User: The target is a dehydratase from Novosphingobium.

Target sequence: MAGKYFDQWQVGDRIAHEIRRTVTETDNLLFTVMTHNPQPLHIDAEAAKASEFGQILVNGTFTFALMIGLSVGETTLGTLVANLGYDKLVMPAPVFIGDTMRATSEVVELRASNSRPNAGVVTFRHELINQRDEVVCRCLRSAMLMKTPLKTDTVPVGP

Starting minibinder: SDDDDFDIDSPESKRLIELYANTDGVDEGDLRDAAIAVRQAASGLNDDALVAFILKFFSEAEVKKLKEFWAAKGNKRLVSVLSRALEEIAKQ

This is the structural model for those sequences.
């Protein structure tokens, strides 16, 4: 599992990420407590039972974090210079404990730089998809990635 | 790092990008991306590692413009780090 350099990406490239993940009660509880988002729908089974969902609703920000995490190993692991930001984050469908998630990534934009010969920017559309083939999370992520090294660096970093 | 709130899309940031970009081969997008990358790296790296990061990925032209940008924002730490990077470039 490894990320790619900027120059190895093309617009329209798609990856169905290999690792799948079942969301557990522990995942949702730990994330909710750790991030201090104690909405009753996420942590109070009686409140959730009474809701339109009928069961605990997994914290939406957990699903965003999971989507990015499932995508990293095959996109930017080892090649990332910086995350430049996220855009258009949406959660089109709810996530429940027991749902099994897979992620996809598509390159929607490449931006080379005249002033920065060693890195470029890739914009990914990420999706998280459940076992019923429903998209439960989607965003755009802009990442500055290393380019493939051409030769030995000519500017050594001291001493 | 306890920096001031940073918003690259604020009117002040956009004005500074327009002011310092579009010379020396550094367009507005390049300077914008560089400002974000350096600010993000600063939150996770000590100063020595941040200087190394800057030297690895950014041109002298970008580093000079970033120094002006962060000086206008009053970020003393980033100005100091960018100055150190320029000193290292000058030793070559």
């Amino acid at each position: 599992m490894a990320g790619k350099y900027f120059d190895q990406w093309q617009v329209g490239d798609r990856i169905a990420h290999e690792i799948r993940r079942t969301v557990t009660e522990t995942d949702n509880l730990l994330f909710t407590v750790m991030t201090h988002n104690p909405q009753p729908l996420h942590i109070d089974a009686e409140a959730a039972k009474a809701s339109e969902f009928g069961q605990i609703l997994v914290n939406g920000t957990f699903t965003f974090a999971l989507m990015i995490g499932l995508s990293v190993g095959e996109t930017t692991l080892g090649t990332l210079v910086a995350n430049l930001g996220y855009d258009k984050l949406v959660m089109p469908a709810p996530v429940f404990i027991g749902d099994t998630m897979r992620a996809t990534s598509e390159v929607v934009e490449l931006r080379a730089s005249n002033s920065r010969p060693n890195a470029g920017v890739v914009t990914f559309r990420h999706e998280l998809i459940n076992q019923r083939d429903e998209v439960v999370c989607r965003c755009l992520r802009s990442a500055m990635l290393m380019k493939t090294p051409l030769k030995t660096d000519t500017v050594p970093v001291g001493p | 790092s306890d920096d001031d709130d940073f918003d690259i899309d604020s009117p002040e940031s956009k004005r500074l990008i327009e002011l310092y970009a579009n010379t020396d081969g550094v367009d507005e997008g390049d300077l914008r991306d560089a400002a974000i990358a350096v600010r993000q790296a600063a939150s996770g790296l000590n100063d020595d590692a941040l200087v190394a990061f800057i030297l690895k990925f950014f041109s002298e032209a970008e580093v000079k413009k970033l120094k002006e940008f962060w000086a206008a924002k009053g970020n003393k730490r980033l100005v100091s780090v960018l100055s150190r990077a320029l000193e290292e470039i000058a030793k070559q």

Model: Every structure and binding effect discussed here is computed, not measured.

User: What does A37F do? The binder's Ala37, in helix 2, rests against the target's Met144.

Model: The mutant scores far below the starting design and has no reliable docked structure. There is probably too little room for a ring beside Met144.

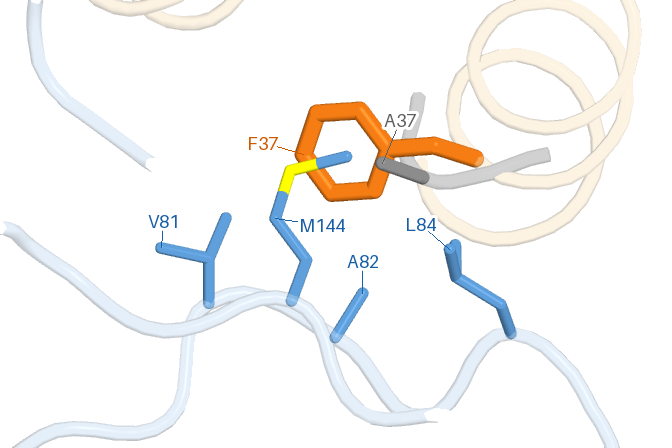
A37F near target Leu84 and Met144, with the old side chain gray, the new one orange and target residues blue. Dashes in these pictures mark polar contacts in a single prediction; only those that persist from model to model count as bonds in the text.

User: And Q40E? Gln40, on the same helix, lies against target Asn83 and hydrogen-bonds to its backbone.

Model: It is predicted to boost binding, and this mutant becomes the incumbent. Glu40 only grazes Asn83, so the contacts don't explain the gain.

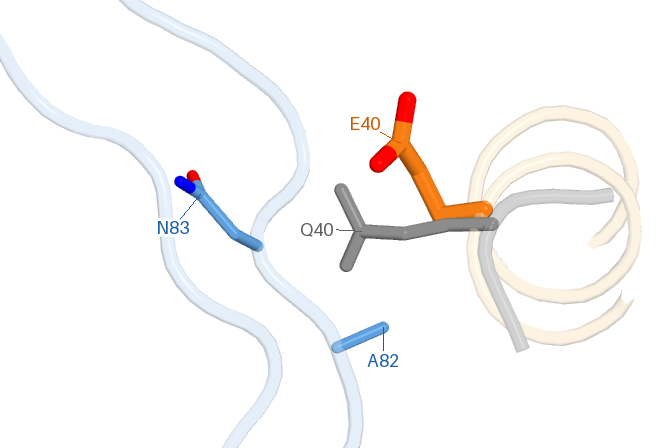
Q40E beside target Ala82 and Asn83.

User: In helix 3, Phe57 sits against target Val81 and Met146. How does F57Y fare?

Model: It scores level with the incumbent and is not kept. Tyr57 touches the same residues, though binder Val26 loses contact with target Ser115. The ring seems to do the work, with the hydroxyl adding little.

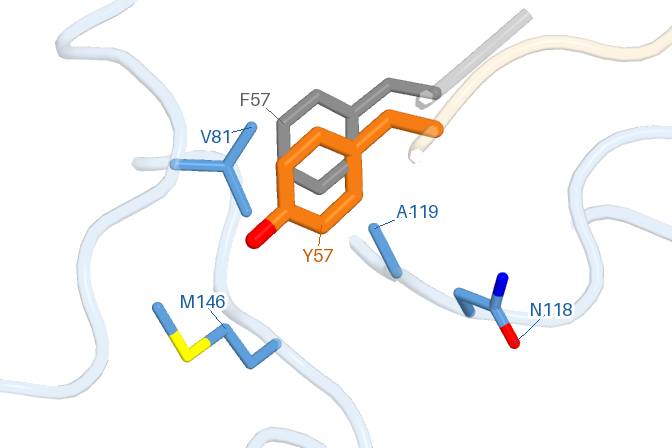
F57Y with target Val81 and Met146.

User: What about D33E with F58K? Asp33 forms a salt bridge with target Arg111 and touches Leu84 and Val121, while Phe58, in a loop, leans on target Arg116 and Met144.

Model: Predicted binding drops sharply, and no convincing complex emerges. Lysine would put positive charge beside Arg116, and the longer glutamate may fit poorly, but either edit could be responsible.

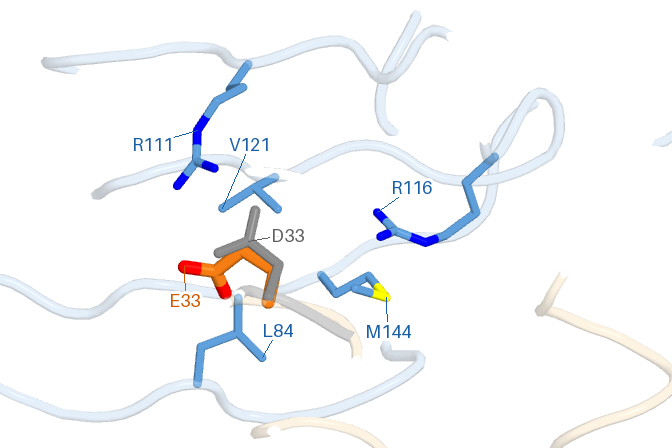
D33E, laid onto the earlier design's pose, near target Leu84, Arg111 and Val121.

User: Suppose F57Y, at the Val81 and Met146 contact, comes with E62R. Glu62, in helix 4, hydrogen-bonds to target Ser115 and forms a salt bridge with Arg116.

Model: That pair scores far below the incumbent, with no dependable placement. F57Y alone is neutral, which points to Arg62, probably repelled by the target's Arg116.

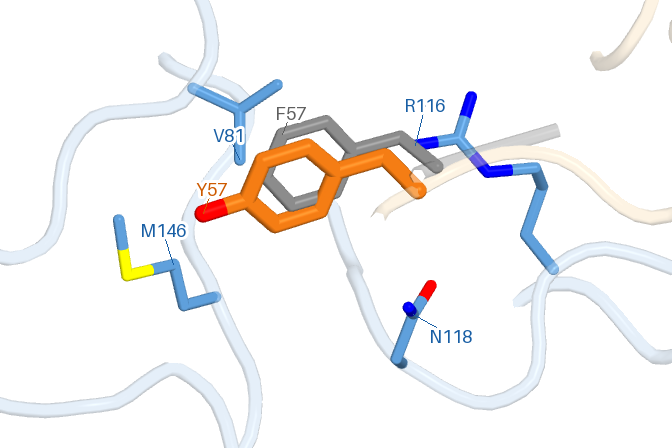
F57Y near target Val81, Arg116 and Met146.

User: How about G29L with E62Y? Gly29, in helix 2, has no lasting target contact, and Glu62 holds target Ser115 and Arg116.

Model: Together they are predicted to diminish binding greatly, leaving the pose uncertain. Tyrosine may be too bulky beside the target's Ser115 loop, though its effect isn't separated from the leucine's.

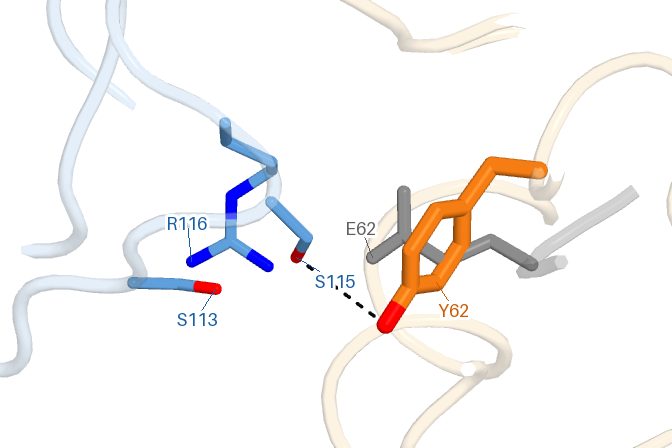
E62Y beside target Ser115 and Arg116.

User: And I36V with E62Q? Ile36 rests on target Leu84, and Glu62 is again the partner of Ser115 and Arg116.

Model: This mutant scores below the incumbent. Val36 still reaches Leu84, and Gln62 touches Ser115 without the hydrogen bond or salt bridge. Binder Asp30 trades its backbone hydrogen bond with Arg116 for a salt bridge, and binder Val26 leaves Ser115. The rearranged polar contacts or the smaller valine could account for the loss.

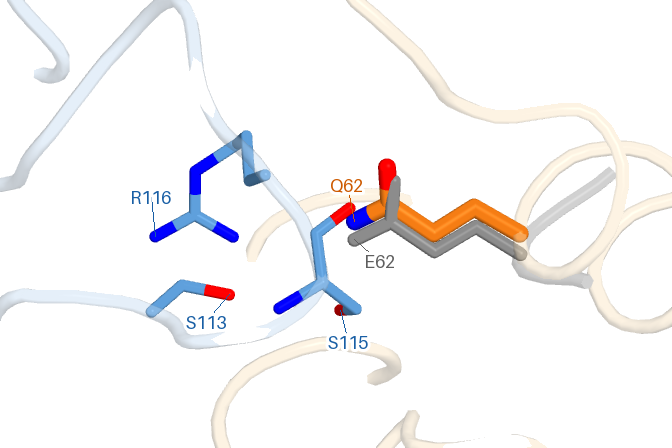
E62Q near target Ser115 and Arg116.

User: What happens with F57L and F58Y? These phenylalanines cover target Val81 and Met146, and Arg116 and Met144, respectively.

Model: The mutant falls far below the incumbent and doesn't dock convincingly. Leucine may cover the nonpolar patch less well, or the hydroxyl of Tyr58 may lack room.

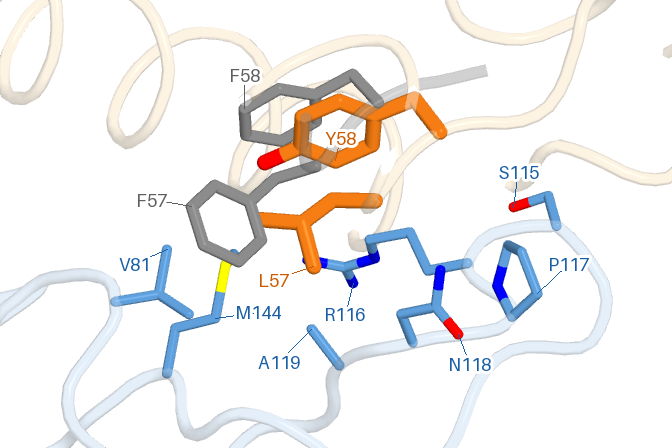
F57L and F58Y among target Val81, Arg116 and Met144.

User: Consider G25Y with E62N. Gly25, in a loop, just brushes target Asn114 and Ser115, and Glu62 bonds to Ser115 and Arg116.

Model: A large loss of binding is predicted, with no trustworthy pose. Tyrosine might crowd the target's loop or restrict a backbone that needs glycine's flexibility, and Asn62 may contribute too.

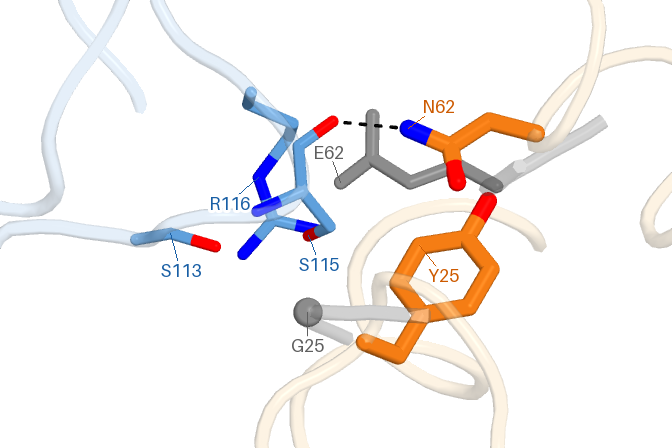
E62N and G25Y with target Ser113, Ser115 and Arg116.

User: What if G29L is paired with E40F? Gly29 has no steady partner, and Glu40 lightly touches target Asn83.

Model: They are predicted to diminish binding, so neither stays. Leu29 reaches target Arg111 and Phe40 lies against Ala82, but nonpolar groups may suit these partly polar surroundings poorly. Since this mutant still docks, Glu62's replacement is the likelier culprit in the G29L and E62Y pair.

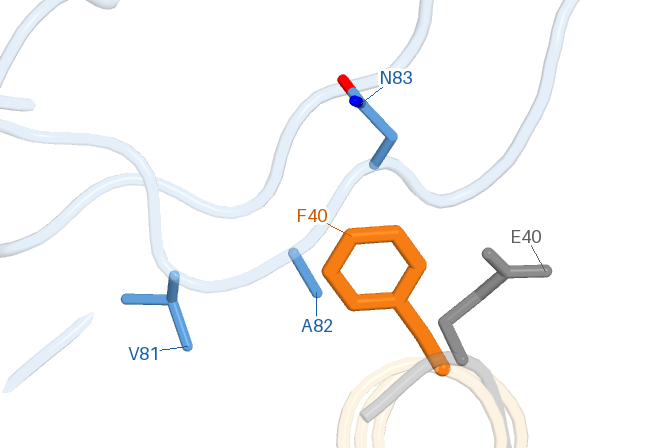
E40F beside target Ala82 and Asn83.

User: How do S59Y and E62W fare? Ser59, in a loop, hydrogen-bonds to the backbone of target Ser115, and Glu62 engages Ser115 and Arg116.

Model: They score far below the incumbent, and the binder finds no settled position. Large rings probably can't reproduce the close polar contacts around Ser115.

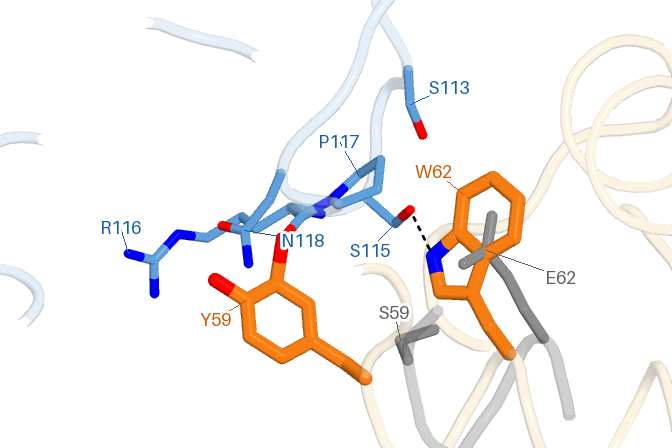
E62W and S59Y near target Ser115 and Arg116.

User: And F58R alone, replacing the ring that meets target Arg116 and Met144?

Model: It is predicted to diminish binding severely, and no credible complex forms. This isolates position 58, which likely needs a nonpolar ring against Met144 and tolerates positive charge near Arg116 badly. That fits the lysine and tyrosine mutants too.

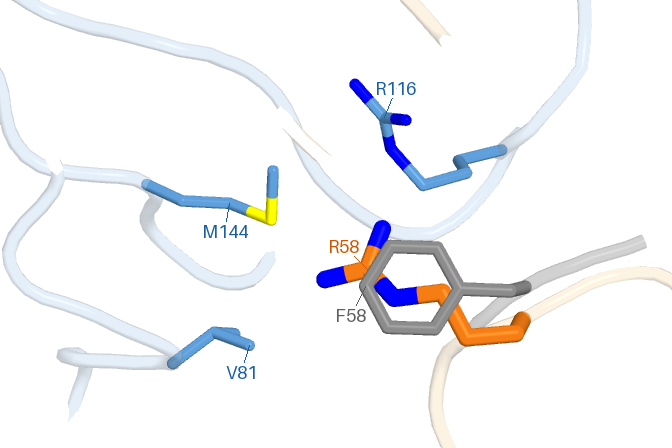
F58R with target Arg116 and Met144.

User: What does E68L do? Glu68, in helix 4, makes no sustained contact with the target.

Model: Predicted binding is essentially unchanged, and the incumbent stays. Leu68 also stays clear of the target, which probably explains it.

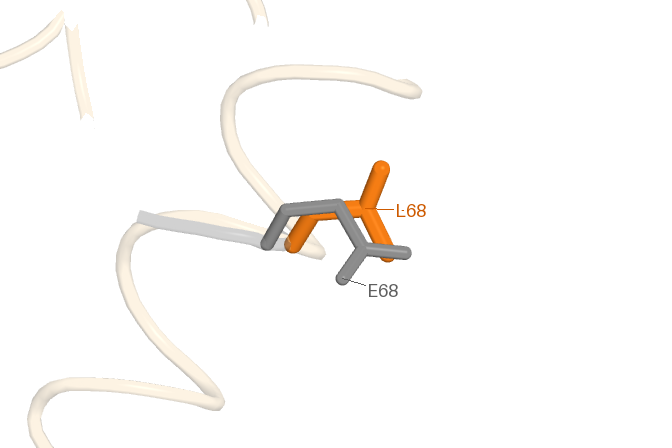
E68L, with no target residue close enough to be drawn.

User: What about E40I with E62D? Glu40 grazes target Asn83, and Glu62 pairs with Ser115 and Arg116.

Model: The result scores far below the incumbent, with its docking unresolved. Keeping a negative charge at 62 isn't enough here. Aspartate may hold it in the wrong place, or the branched, nonpolar isoleucine may sit badly by Asn83.

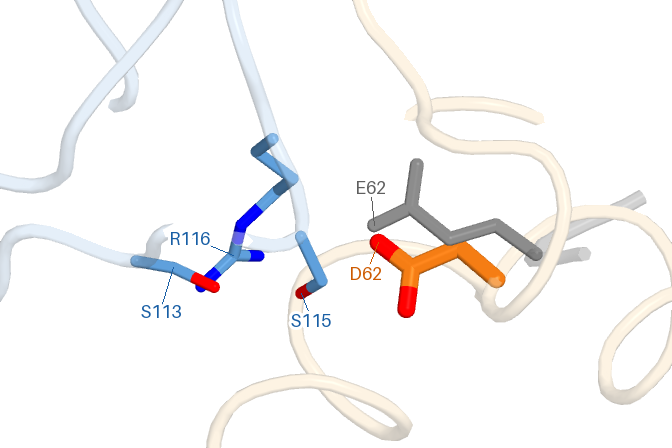
E62D near target Ser115 and Arg116.

User: And F57N with E62V, at the contacts with target Val81 and Met146, and with Ser115 and Arg116?

Model: Binding is predicted to diminish steeply, and no pose is reliable. Asparagine is a poor match for a nonpolar patch, and valine's side chain cannot hydrogen-bond to Ser115, so both may hurt.

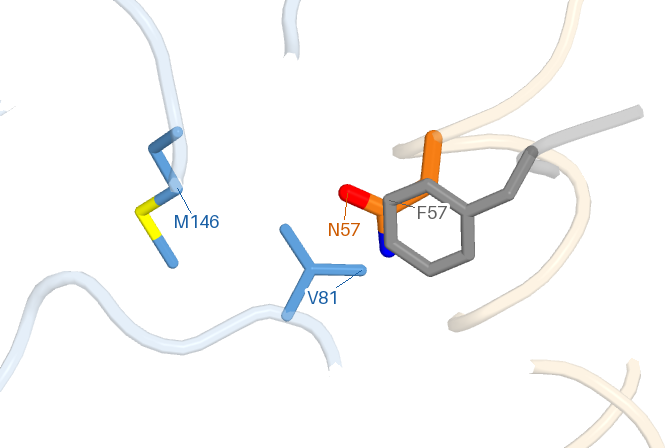
F57N beside target Val81 and Met146.

User: How does K56E with E62S do? Lys56, in helix 3, only skims target Asn118, while Glu62 bonds to Ser115 and Arg116.

Model: This mutant scores above the incumbent and replaces it. Glu56 makes a backbone hydrogen bond with Asn118, which binder Phe57 now touches too, and Ser62 just brushes Ser115. Binder Asp30 gains a salt bridge with Arg116 and rests on Ser115, giving up its hydrogen bonds to both and its packing against Ser113.

Glu62 is therefore replaceable, at least alongside Glu56. Serine may fit because it is small and polar, and swapping lysine for glutamate may suit this arginine-bearing loop, but neither edit can be credited alone.

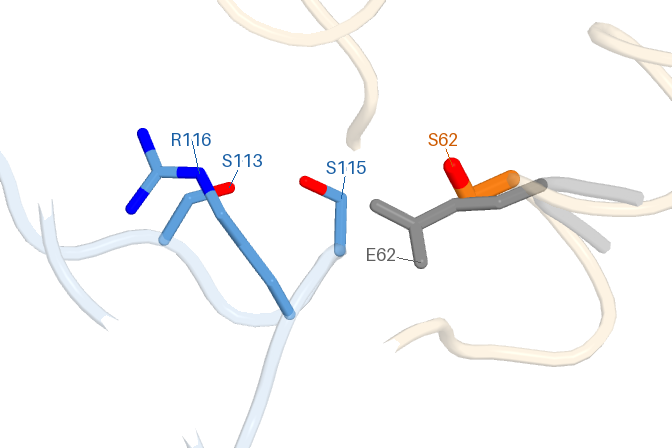
E62S with target Ser113, Ser115 and Arg116.

User: And G29Q with W70F? Gly29 now lies at the fringe of target Arg111, and Trp70, in helix 4, has no regular target contact.

Model: The pair is predicted to boost binding and becomes the incumbent. Gln29 settles against Arg111, while Phe70 stays off the target. A polar amide may suit the arginine better than leucine does, though Phe70 could be helping through the binder's own fold.

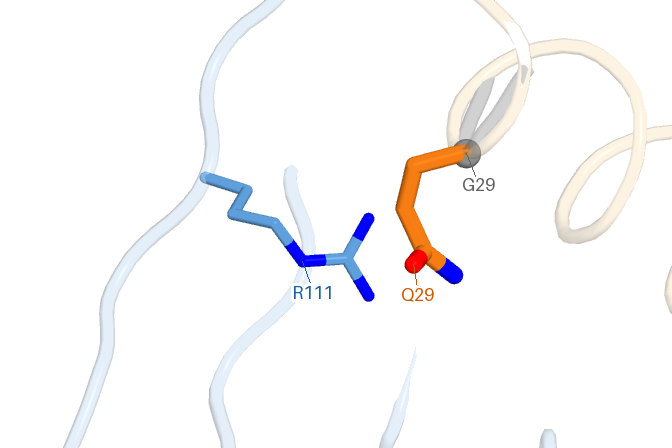
G29Q beside target Arg111.

User: Which design is best overall?

Model: The one carrying G29Q, Q40E, K56E, E62S and W70F. It scores far above the starting design, and its interface is predicted with confidence.

Its sequence: SDDDDFDIDSPESKRLIELYANTDGVDEQDLRDAAIAVREAASGLNDDALVAFILEFFSEASVKKLKEFFAAKGNKRLVSVLSRALEEIAKQ

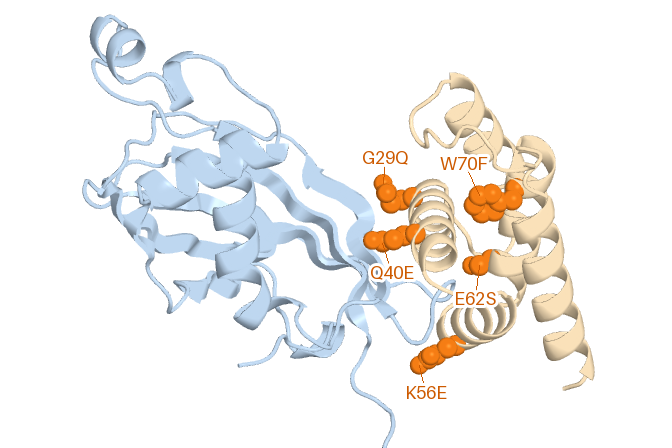
The final complex, with the target pale blue, the binder pale orange and side chains that differ from the start as orange spheres.

User: What does this target want from a binder?

Model: The predictions favor nonpolar cover for the target's strands. On the binder, that means an aromatic ring at 57, phenylalanine or tyrosine, over Val81 and Met146, Phe58 against Met144 and Arg116, and a small Ala37 beside Met144. Ile36 on Leu84 and Phe53 on Val81 complete the patch, though neither is tested alone.

Around it, they favor acidic and polar side chains. In the best design, binder Asp30 forms a salt bridge with target Arg116, Asp33 does so with Arg111 and Arg116, and Gln29 lies along Arg111. Binder Ser59 and Ser62 hydrogen-bond to the backbone of target Ser115, Glu56 meets Asn118, and Glu40 now reaches the backbone of Asn83.

They disfavor bulk at 37 and positive charge at 58 or 62, near the target's Arg116. Less certainly, since the edits come in pairs, they also argue against losing the ring at 57, nonpolar residues at 40, and large rings at 25, 59 or 62.